# Editing a nanobody against a MazG-like protein

The starting design is a 124-residue nanobody modelled against a largely helical surface of an NTP pyrophosphohydrolase MazG-like domain-containing protein from Bacillota.

Target, possibly one domain of the protein: MEYTDYRQAVEHNKDLCSTIAMEENAELIQAISKAKRGKLDKDNLAEEIADVLICIDWIQEIYGISPAEVYSWIDRKKERIVARLNTGIFK

Starting design: EVQVVESGGGLVQPGGSLRLSCAASGFSSSTIIVYIAWYRQAPGNQHERVAIISYAGITTYRDSVKGRFTISRDNAKNTGYLQMNSLKSEDTAVYYCATLSVEGLRIRGAKLYWGQGTQVTVSS

Computed backbone of the complex, before any changes:
Amino acid sequence: MEYTDYRQAVEHNKDLCSTIAMEENAELIQAISKAKRGKLDKDNLAEEIADVLICIDWIQEIYGISPAEVYSWIDRKKERIVARLNTGIFK
Amino acid sequence: EVQVVESGGGLVQPGGSLRLSCAASGFSSSTIIVYIAWYRQAPGNQHERVAIISYAGITTYRDSVKGRFTISRDNAKNTGYLQMNSLKSEDTAVYYCATLSVEGLRIRGAKLYWGQGTQVTVSS
Repeated sequence: MEYTDYRQAVEHNKDLCSTIAMEENAELIQAISKAKRGKLDKDNLAEEIADVLICIDWIQEIYGISPAEVYSWIDRKKERIVARLNTGIFK
Repeated sequence: EVQVVESGGGLVQPGGSLRLSCAASGFSSSTIIVYIAWYRQAPGNQHERVAIISYAGITTYRDSVKGRFTISRDNAKNTGYLQMNSLKSEDTAVYYCATLSVEGLRIRGAKLYWGQGTQVTVSS
């Protein structure tokens, strides 16, 4: 499937892609829960992480959210986390 | 156990019509057939996509068949159709049905299944 077909597939199947994104996030939650109970499956966890990242790309496409917007939020959130750690409120 | 089977090919004169069917079976109840597509291959040529239809009914056609061919699907029967009108000698090929299916609403459950093909011959 060429890149053009990939983008058309997302645009033509927005409802299905959104539903798959919800399912893949639930599967990641489940994989993390299993790891915390001593049942870590690293290969499955890595695959589920990859599937979630693919689904995030779909969601950004579907709702018109640019990567630049997301990275801007990430930078601001990282700055706030460091600031909270430097205040000593929670150590 | 998953099967995709084409039918409806044959010999027809130029200007004639044929209706191809693509019956998909053996899928679980949690499987969605996202796309049904028709490809064709004439001797000495590569496969080319003729038409594709999404689960929601959105269609795309190769320019050379626009206005002459119509793809449709019956989601309850897991069956796709290709109505081919105003057939030309250039349409002579083996026609293949392909399905892209997703089991369990998971990316890892996505699989592509091909049929064995049905011959369409347009000749006077």

Numbering runs sequentially along each chain, without an antibody scheme. In the binder's CDR3, R106 and R108 pair with target glutamates, while L105 and I107 rest against helices. From CDR1 and CDR2, V34, Y35 and I58 meet the target between A9 and L16.

All structures and binding effects here are computed, not measured. Each trial edits the incumbent, the best design so far.

## The CDR2 contact and the CDR3 loop

Trial 1. What does I58V do to a CDR2 residue that lies against target H12?

Result: The edit is predicted to be neutral, and the incumbent stays. Valine still reaches H12, so isoleucine's extra carbon seems to add little.

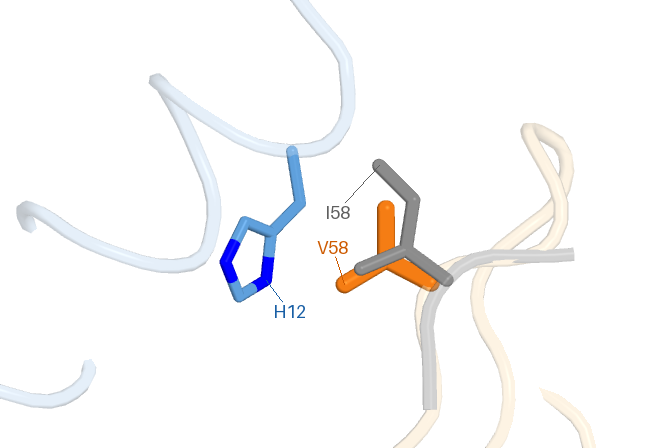
I58V beside target H12, with the old side chain gray, the new one orange and target residues blue. Only one of the repeated predictions is pictured each time, with dashes for its possible hydrogen bonds; the text follows the consensus of the predictions, so the two can differ.

Trial 2. Binder R108 hydrogen-bonds to target N44, leans on E47 and forms salt bridges with E47 and E48. How does R108K fare?

Result: It ranks worse, and the model finds no reliable pose. Lysine keeps the charge, but may not engage several partners at once as arginine's broad guanidinium group can.

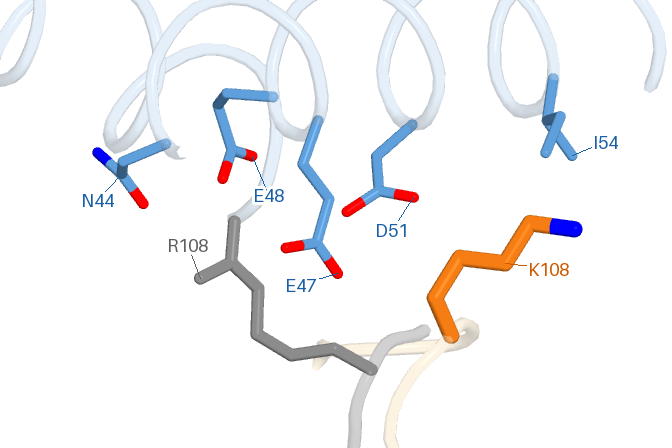
R108K laid onto the incumbent's pose, near target N44, E47 and E48.

Trial 3. What about R108Q, facing the same target residues?

Result: This variant is less likely to bind, by the model, and its placement is uncertain. Glutamine can make hydrogen bonds but no salt bridges, probably a drawback beside two glutamates.

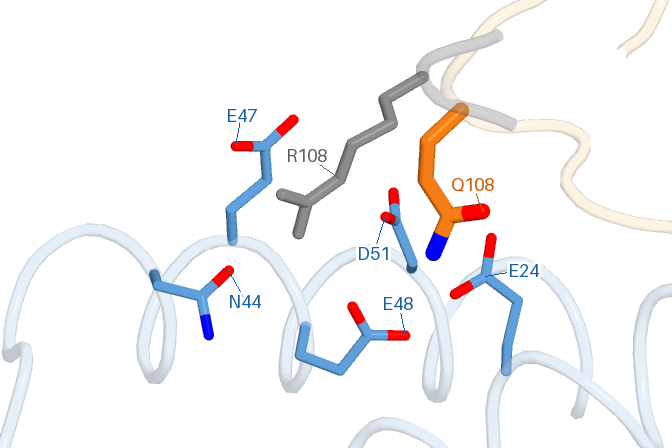
R108Q overlaid on the incumbent's pose, with target N44, E47 and E48.

Trial 4. Binder I107 touches target D51, I54 and W58, and its backbone hydrogen-bonds to E24. What follows when I107P is combined with R108Y next door?

Result: The pair is predicted to be harmful, and no dependable pose emerges. Proline lacks a backbone NH and tyrosine lacks a positive charge, so either edit could be responsible.

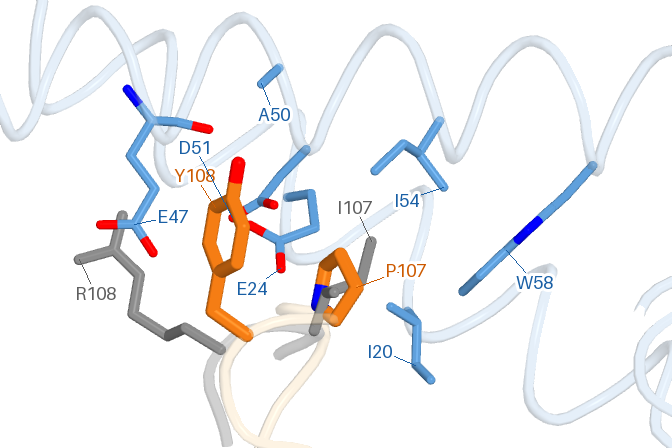
I107P and R108Y laid onto the incumbent's pose, near target E24, E47, D51, I54 and W58.

Trial 5. How does A110I affect the design, at a CDR3 position with no consistent target contact?

Result: The variant ranks better and becomes the incumbent. Isoleucine makes no consistent contact either, so the contacts do not explain the gain. A branched side chain might help hold the loop's shape.

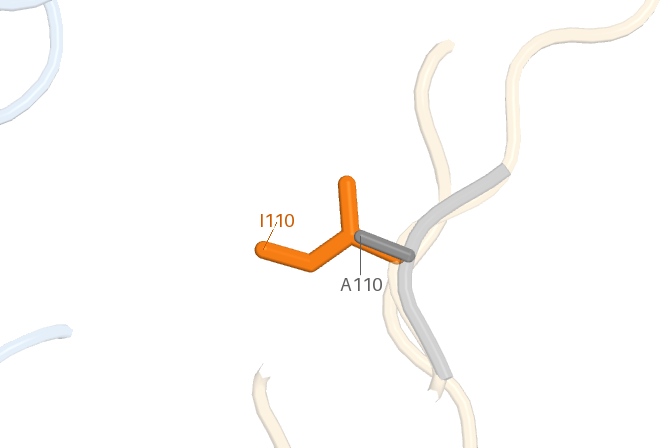
A110I, with no target residue close enough to draw.

Trial 6. Binder I107 now nestles among target D51, I54, C55 and W58, keeping its backbone bond to E24. What does I107F do?

Result: It is predicted to be strongly deleterious, and the binder cannot be placed with confidence. Both residues are hydrophobic, which suggests that the ring's size or shape is the obstacle.

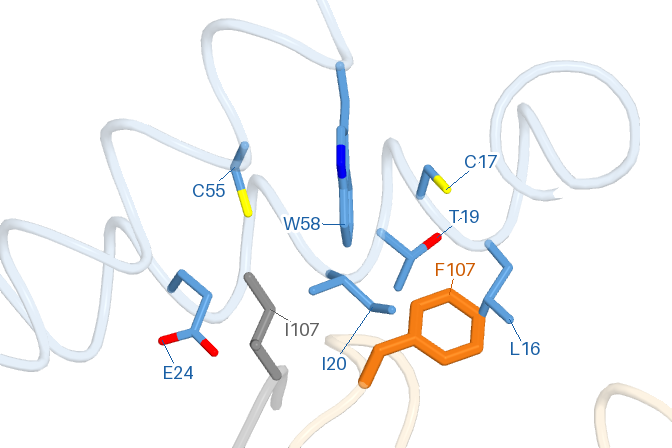
I107F overlaid on the incumbent's pose, near target I20, E24, C55 and W58.

## Around target N13

Trial 7. Binder Y35 rests on target A9 and hydrogen-bonds to N13, while binder G104 grazes target E23. What comes of Y35D with G104S?

Result: Together they are predicted to be beneficial, and both are carried forward. D35 keeps the bond to N13 but leaves A9, and S104 still only brushes E23. Binder I32 now meets target L16, binder V34 meets target N13, and binder S54 bonds to the backbone of target H12. A smaller residue at 35 may let CDR1 and CDR2 settle closer, though neither edit is tested alone.

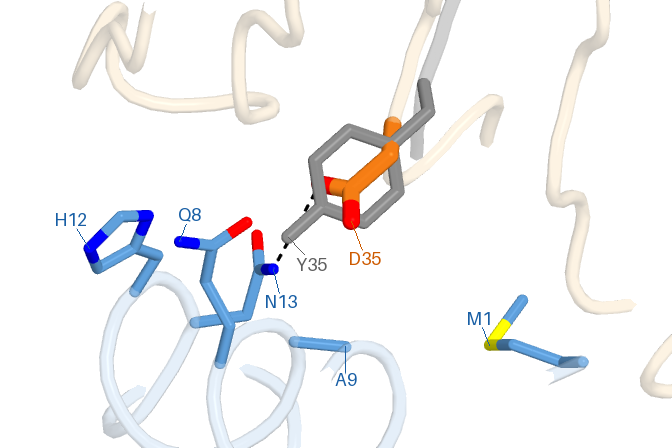
Y35D near target A9, H12 and N13.

Trial 8. Binder A56, in CDR2, has no regular contact with the target. How does A56E rank?

Result: It ranks better and joins the incumbent. Glutamate lies against target N13 and hydrogen-bonds to the backbone of K14, D15 and L16. These residues begin a helix, where free NH groups commonly welcome a carboxylate. That capping probably outweighs repulsion from nearby target D15.

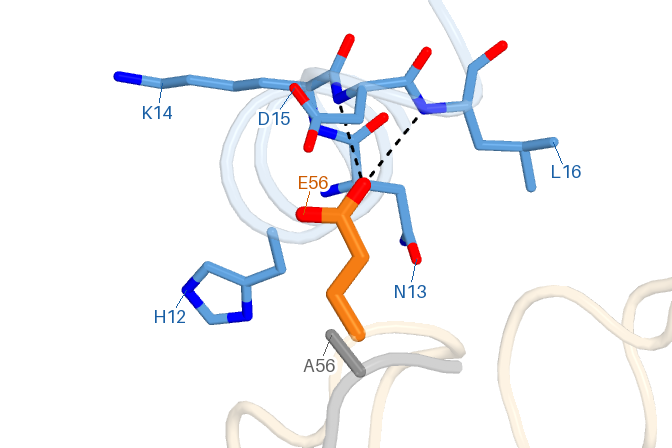
A56E beside target N13, K14, D15 and L16.

## The acidic patch and the contacts at target H12 and N13

Trial 9. Binder R106 lies along target E27 and forms salt bridges with E27 and E48. What is the effect of R106N?

Result: The design is far less likely to bind, by the model. Asparagine manages a hydrogen bond to E27, but the salt bridges vanish and binder L105 leaves target T19. Lost charge and reach are the likely causes.

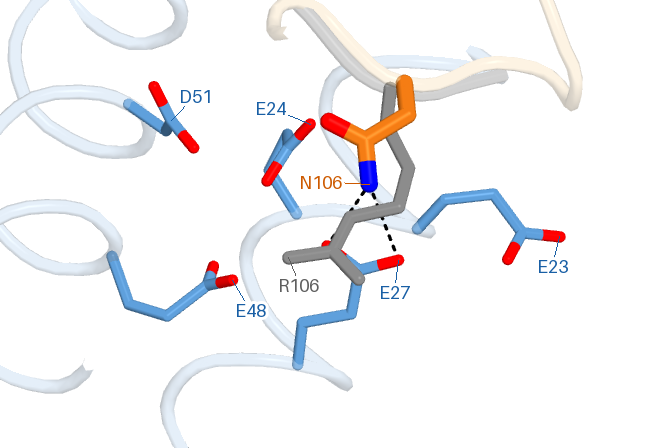
R106N among target E24, E27 and E48.

Trial 10. Binder R108 still engages target N44, E47 and E48. How does R108K fare in the present incumbent?

Result: This time it is predicted to be harmless, though it is not kept. Lysine only skims E47, so its contacts do not explain the tolerance. Perhaps the edits adopted since trial 2 support the complex enough for a nearby positive charge to suffice.

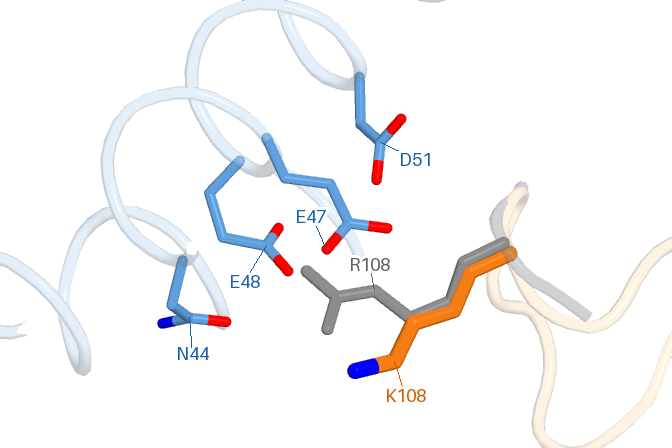
R108K near target N44, E47 and E48.

Trial 11. What happens when I58T puts a polar group at the contact with target H12?

Result: The ranking hardly moves, and I58 stays. Threonine still touches H12, although binder Y39 loses target M1. A fully hydrophobic side chain appears unnecessary here.

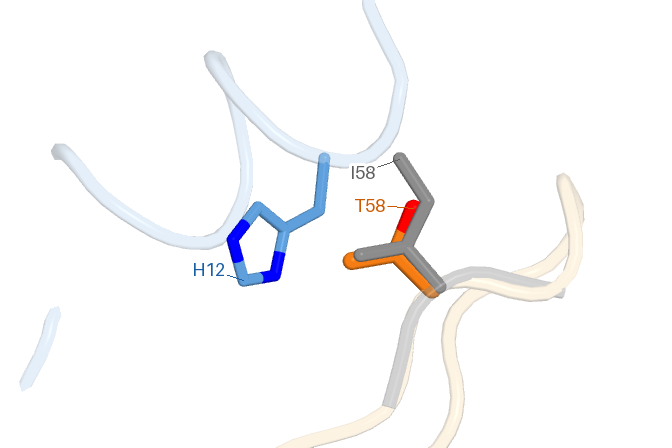
I58T beside target H12.

Trial 12. What does R108Y do alone, replacing the arginine that engages target N44, E47 and E48?

Result: It ranks far worse. Tyrosine makes only glancing contact with target E47 and D51, and binder L105 slips off target T19. Unlike lysine, the bulky ring brings no positive charge, which may explain the different outcomes.

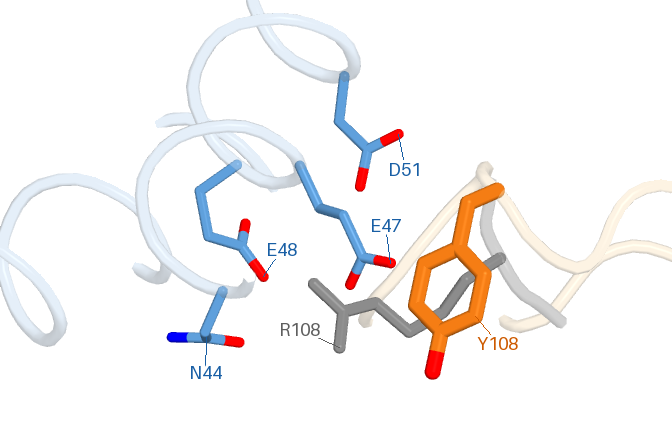
R108Y near target N44, E47, E48 and D51.

Trial 13. Does I58L, which shifts the branch point of the side chain on target H12, make a difference?

Result: It is predicted to be neutral and is not adopted. Leucine keeps the contact, and binder H47 gains a hydrogen bond to the backbone of target E2. Exact shape seems to matter little at 58.

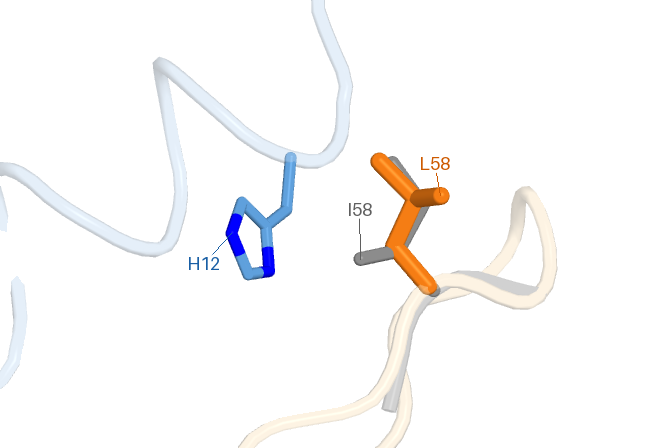
I58L beside target H12.

Trial 14. Binder D35 now hydrogen-bonds to target Y3 and N13, while binder R108 holds target N44, E47 and E48. How do D35M and R108H fare together?

Result: The combination is predicted to be very harmful, with no trustworthy pose. Methionine is a poor hydrogen-bond partner, and histidine is short and mostly uncharged at neutral pH. Either or both could account for the loss.

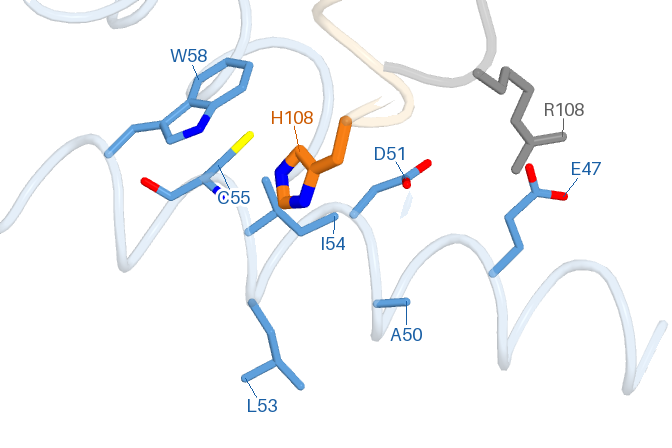
R108H laid onto the incumbent's pose, near target E47, D51 and I54.

Trial 15. What if D35N removes the charge from the residue bonded to target Y3 and N13?

Result: The variant ranks about level, and D35 remains. Asparagine keeps only the bond to N13, suggesting that neither the charge nor the Y3 bond is essential.

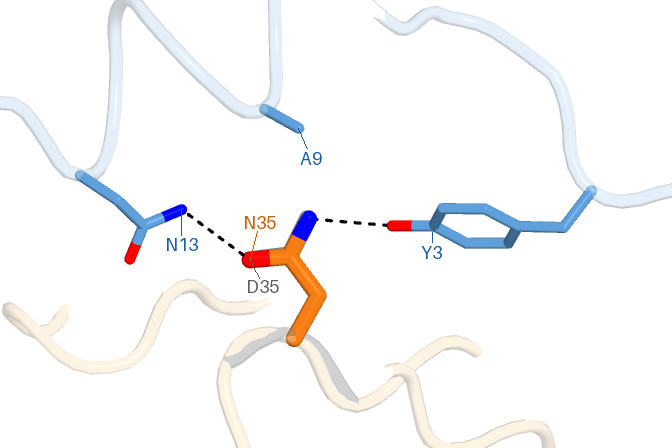
D35N with target Y3, A9 and N13.

Trial 16. How does R106A fare in place of the arginine paired with target E27 and E48?

Result: It is predicted to be highly deleterious. Alanine scarcely reaches target E24, and binder L105 again loses target T19. As with asparagine, the missing salt bridges are the probable reason.

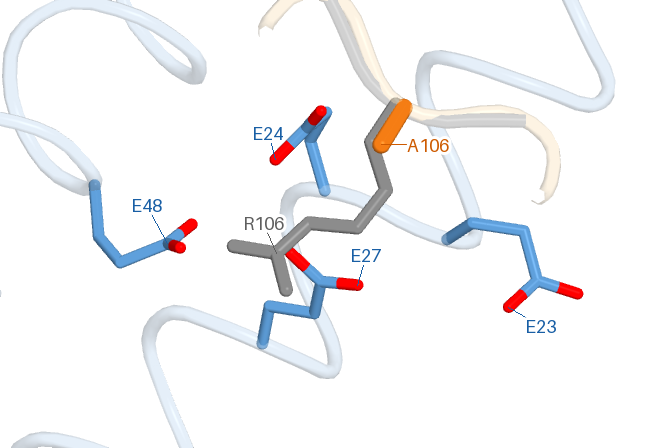
R106A among target E24, E27 and E48.

## CDR1 away from the interface

Trial 17. Binder S30 has no lasting contact with the target. What does S30G change?

Result: By the model, binding is about as likely as before, and the incumbent stands. Glycine makes no lasting contact either, and the serine side chain appears dispensable.

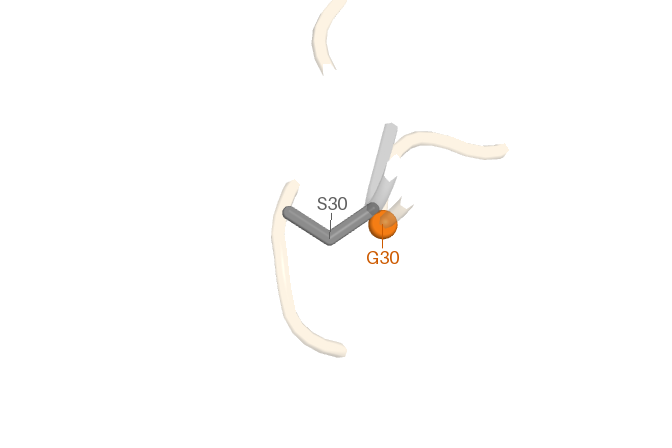
S30G, with no target residue near enough to show.

Trial 18. Its neighbour S29 also lacks a consistent target contact. What about S29F?

Result: This design ranks far worse and has no reliable pose. The contacts offer no explanation, although a large ring could disturb the fold of CDR1.

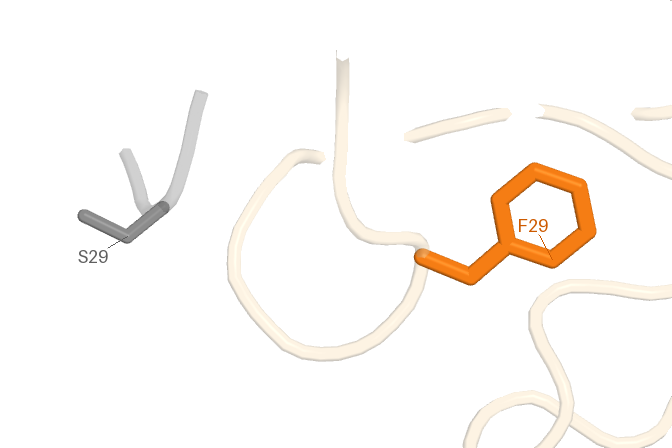
S29F laid onto the incumbent's pose, with no target residue close enough to draw.

## The helix face at target T19

Trial 19. Binder L105 sits against target T19, I20 and E23. How does L105F compare?

Result: The edit is predicted to be neutral, and leucine stays. Phenylalanine keeps those contacts and adds target L16. However, binder E56 loses its bonds to the backbone of target K14 and L16, and binder Y39 leaves target M1, so gains and losses may cancel.

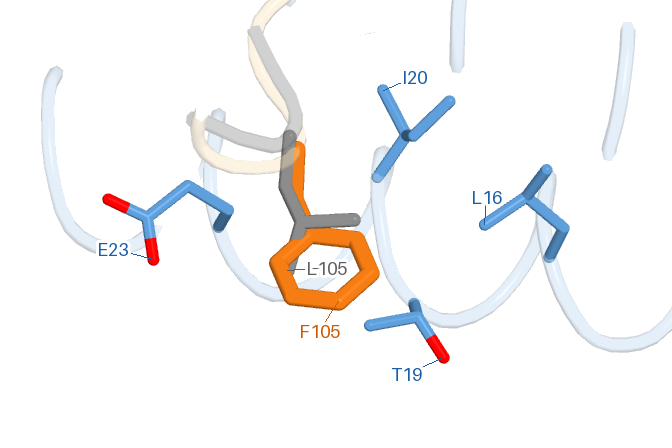
L105F against target L16, T19, I20 and E23.

## The whole interface

The best design is the incumbent from trial 8, carrying Y35D, A56E, G104S and A110I. It ranks far better than the start, and its interface is predicted with moderate confidence.

Final design: EVQVVESGGGLVQPGGSLRLSCAASGFSSSTIIVDIAWYRQAPGNQHERVAIISYEGITTYRDSVKGRFTISRDNAKNTGYLQMNSLKSEDTAVYYCATLSVESLRIRGIKLYWGQGTQVTVSS

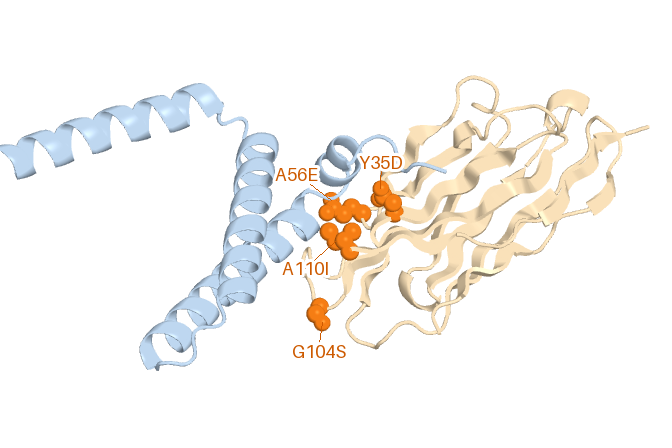
The final complex, with the target pale blue, the binder pale orange and side chains that differ from the start as orange spheres.

What does this target want from a binder?

The predictions favor a CDR3 that brings long, positive side chains to target E27, E47 and E48. Arginine is favored at binder 106 and is the safer choice at 108, where lysine is tolerated in only one of two backgrounds. Between them, isoleucine at 107 suits the surface formed by target D51, I54, C55 and W58. Binder 105 accepts leucine or phenylalanine, and isoleucine is favored over alanine at 110, apparently for indirect reasons.

Around target N13, the predictions favor hydrogen-bond acceptors: glutamate at binder 56 to meet the start of the helix, and aspartate or asparagine at 35, both tested only alongside S104. Binder 58 contacts target H12 about equally well with isoleucine, valine, leucine or threonine.

The model argues against removing the positive charge at binder 106 or 108, and against phenylalanine at 107. It also disfavors phenylalanine at 29, even though the serine there has no consistent contact with the target.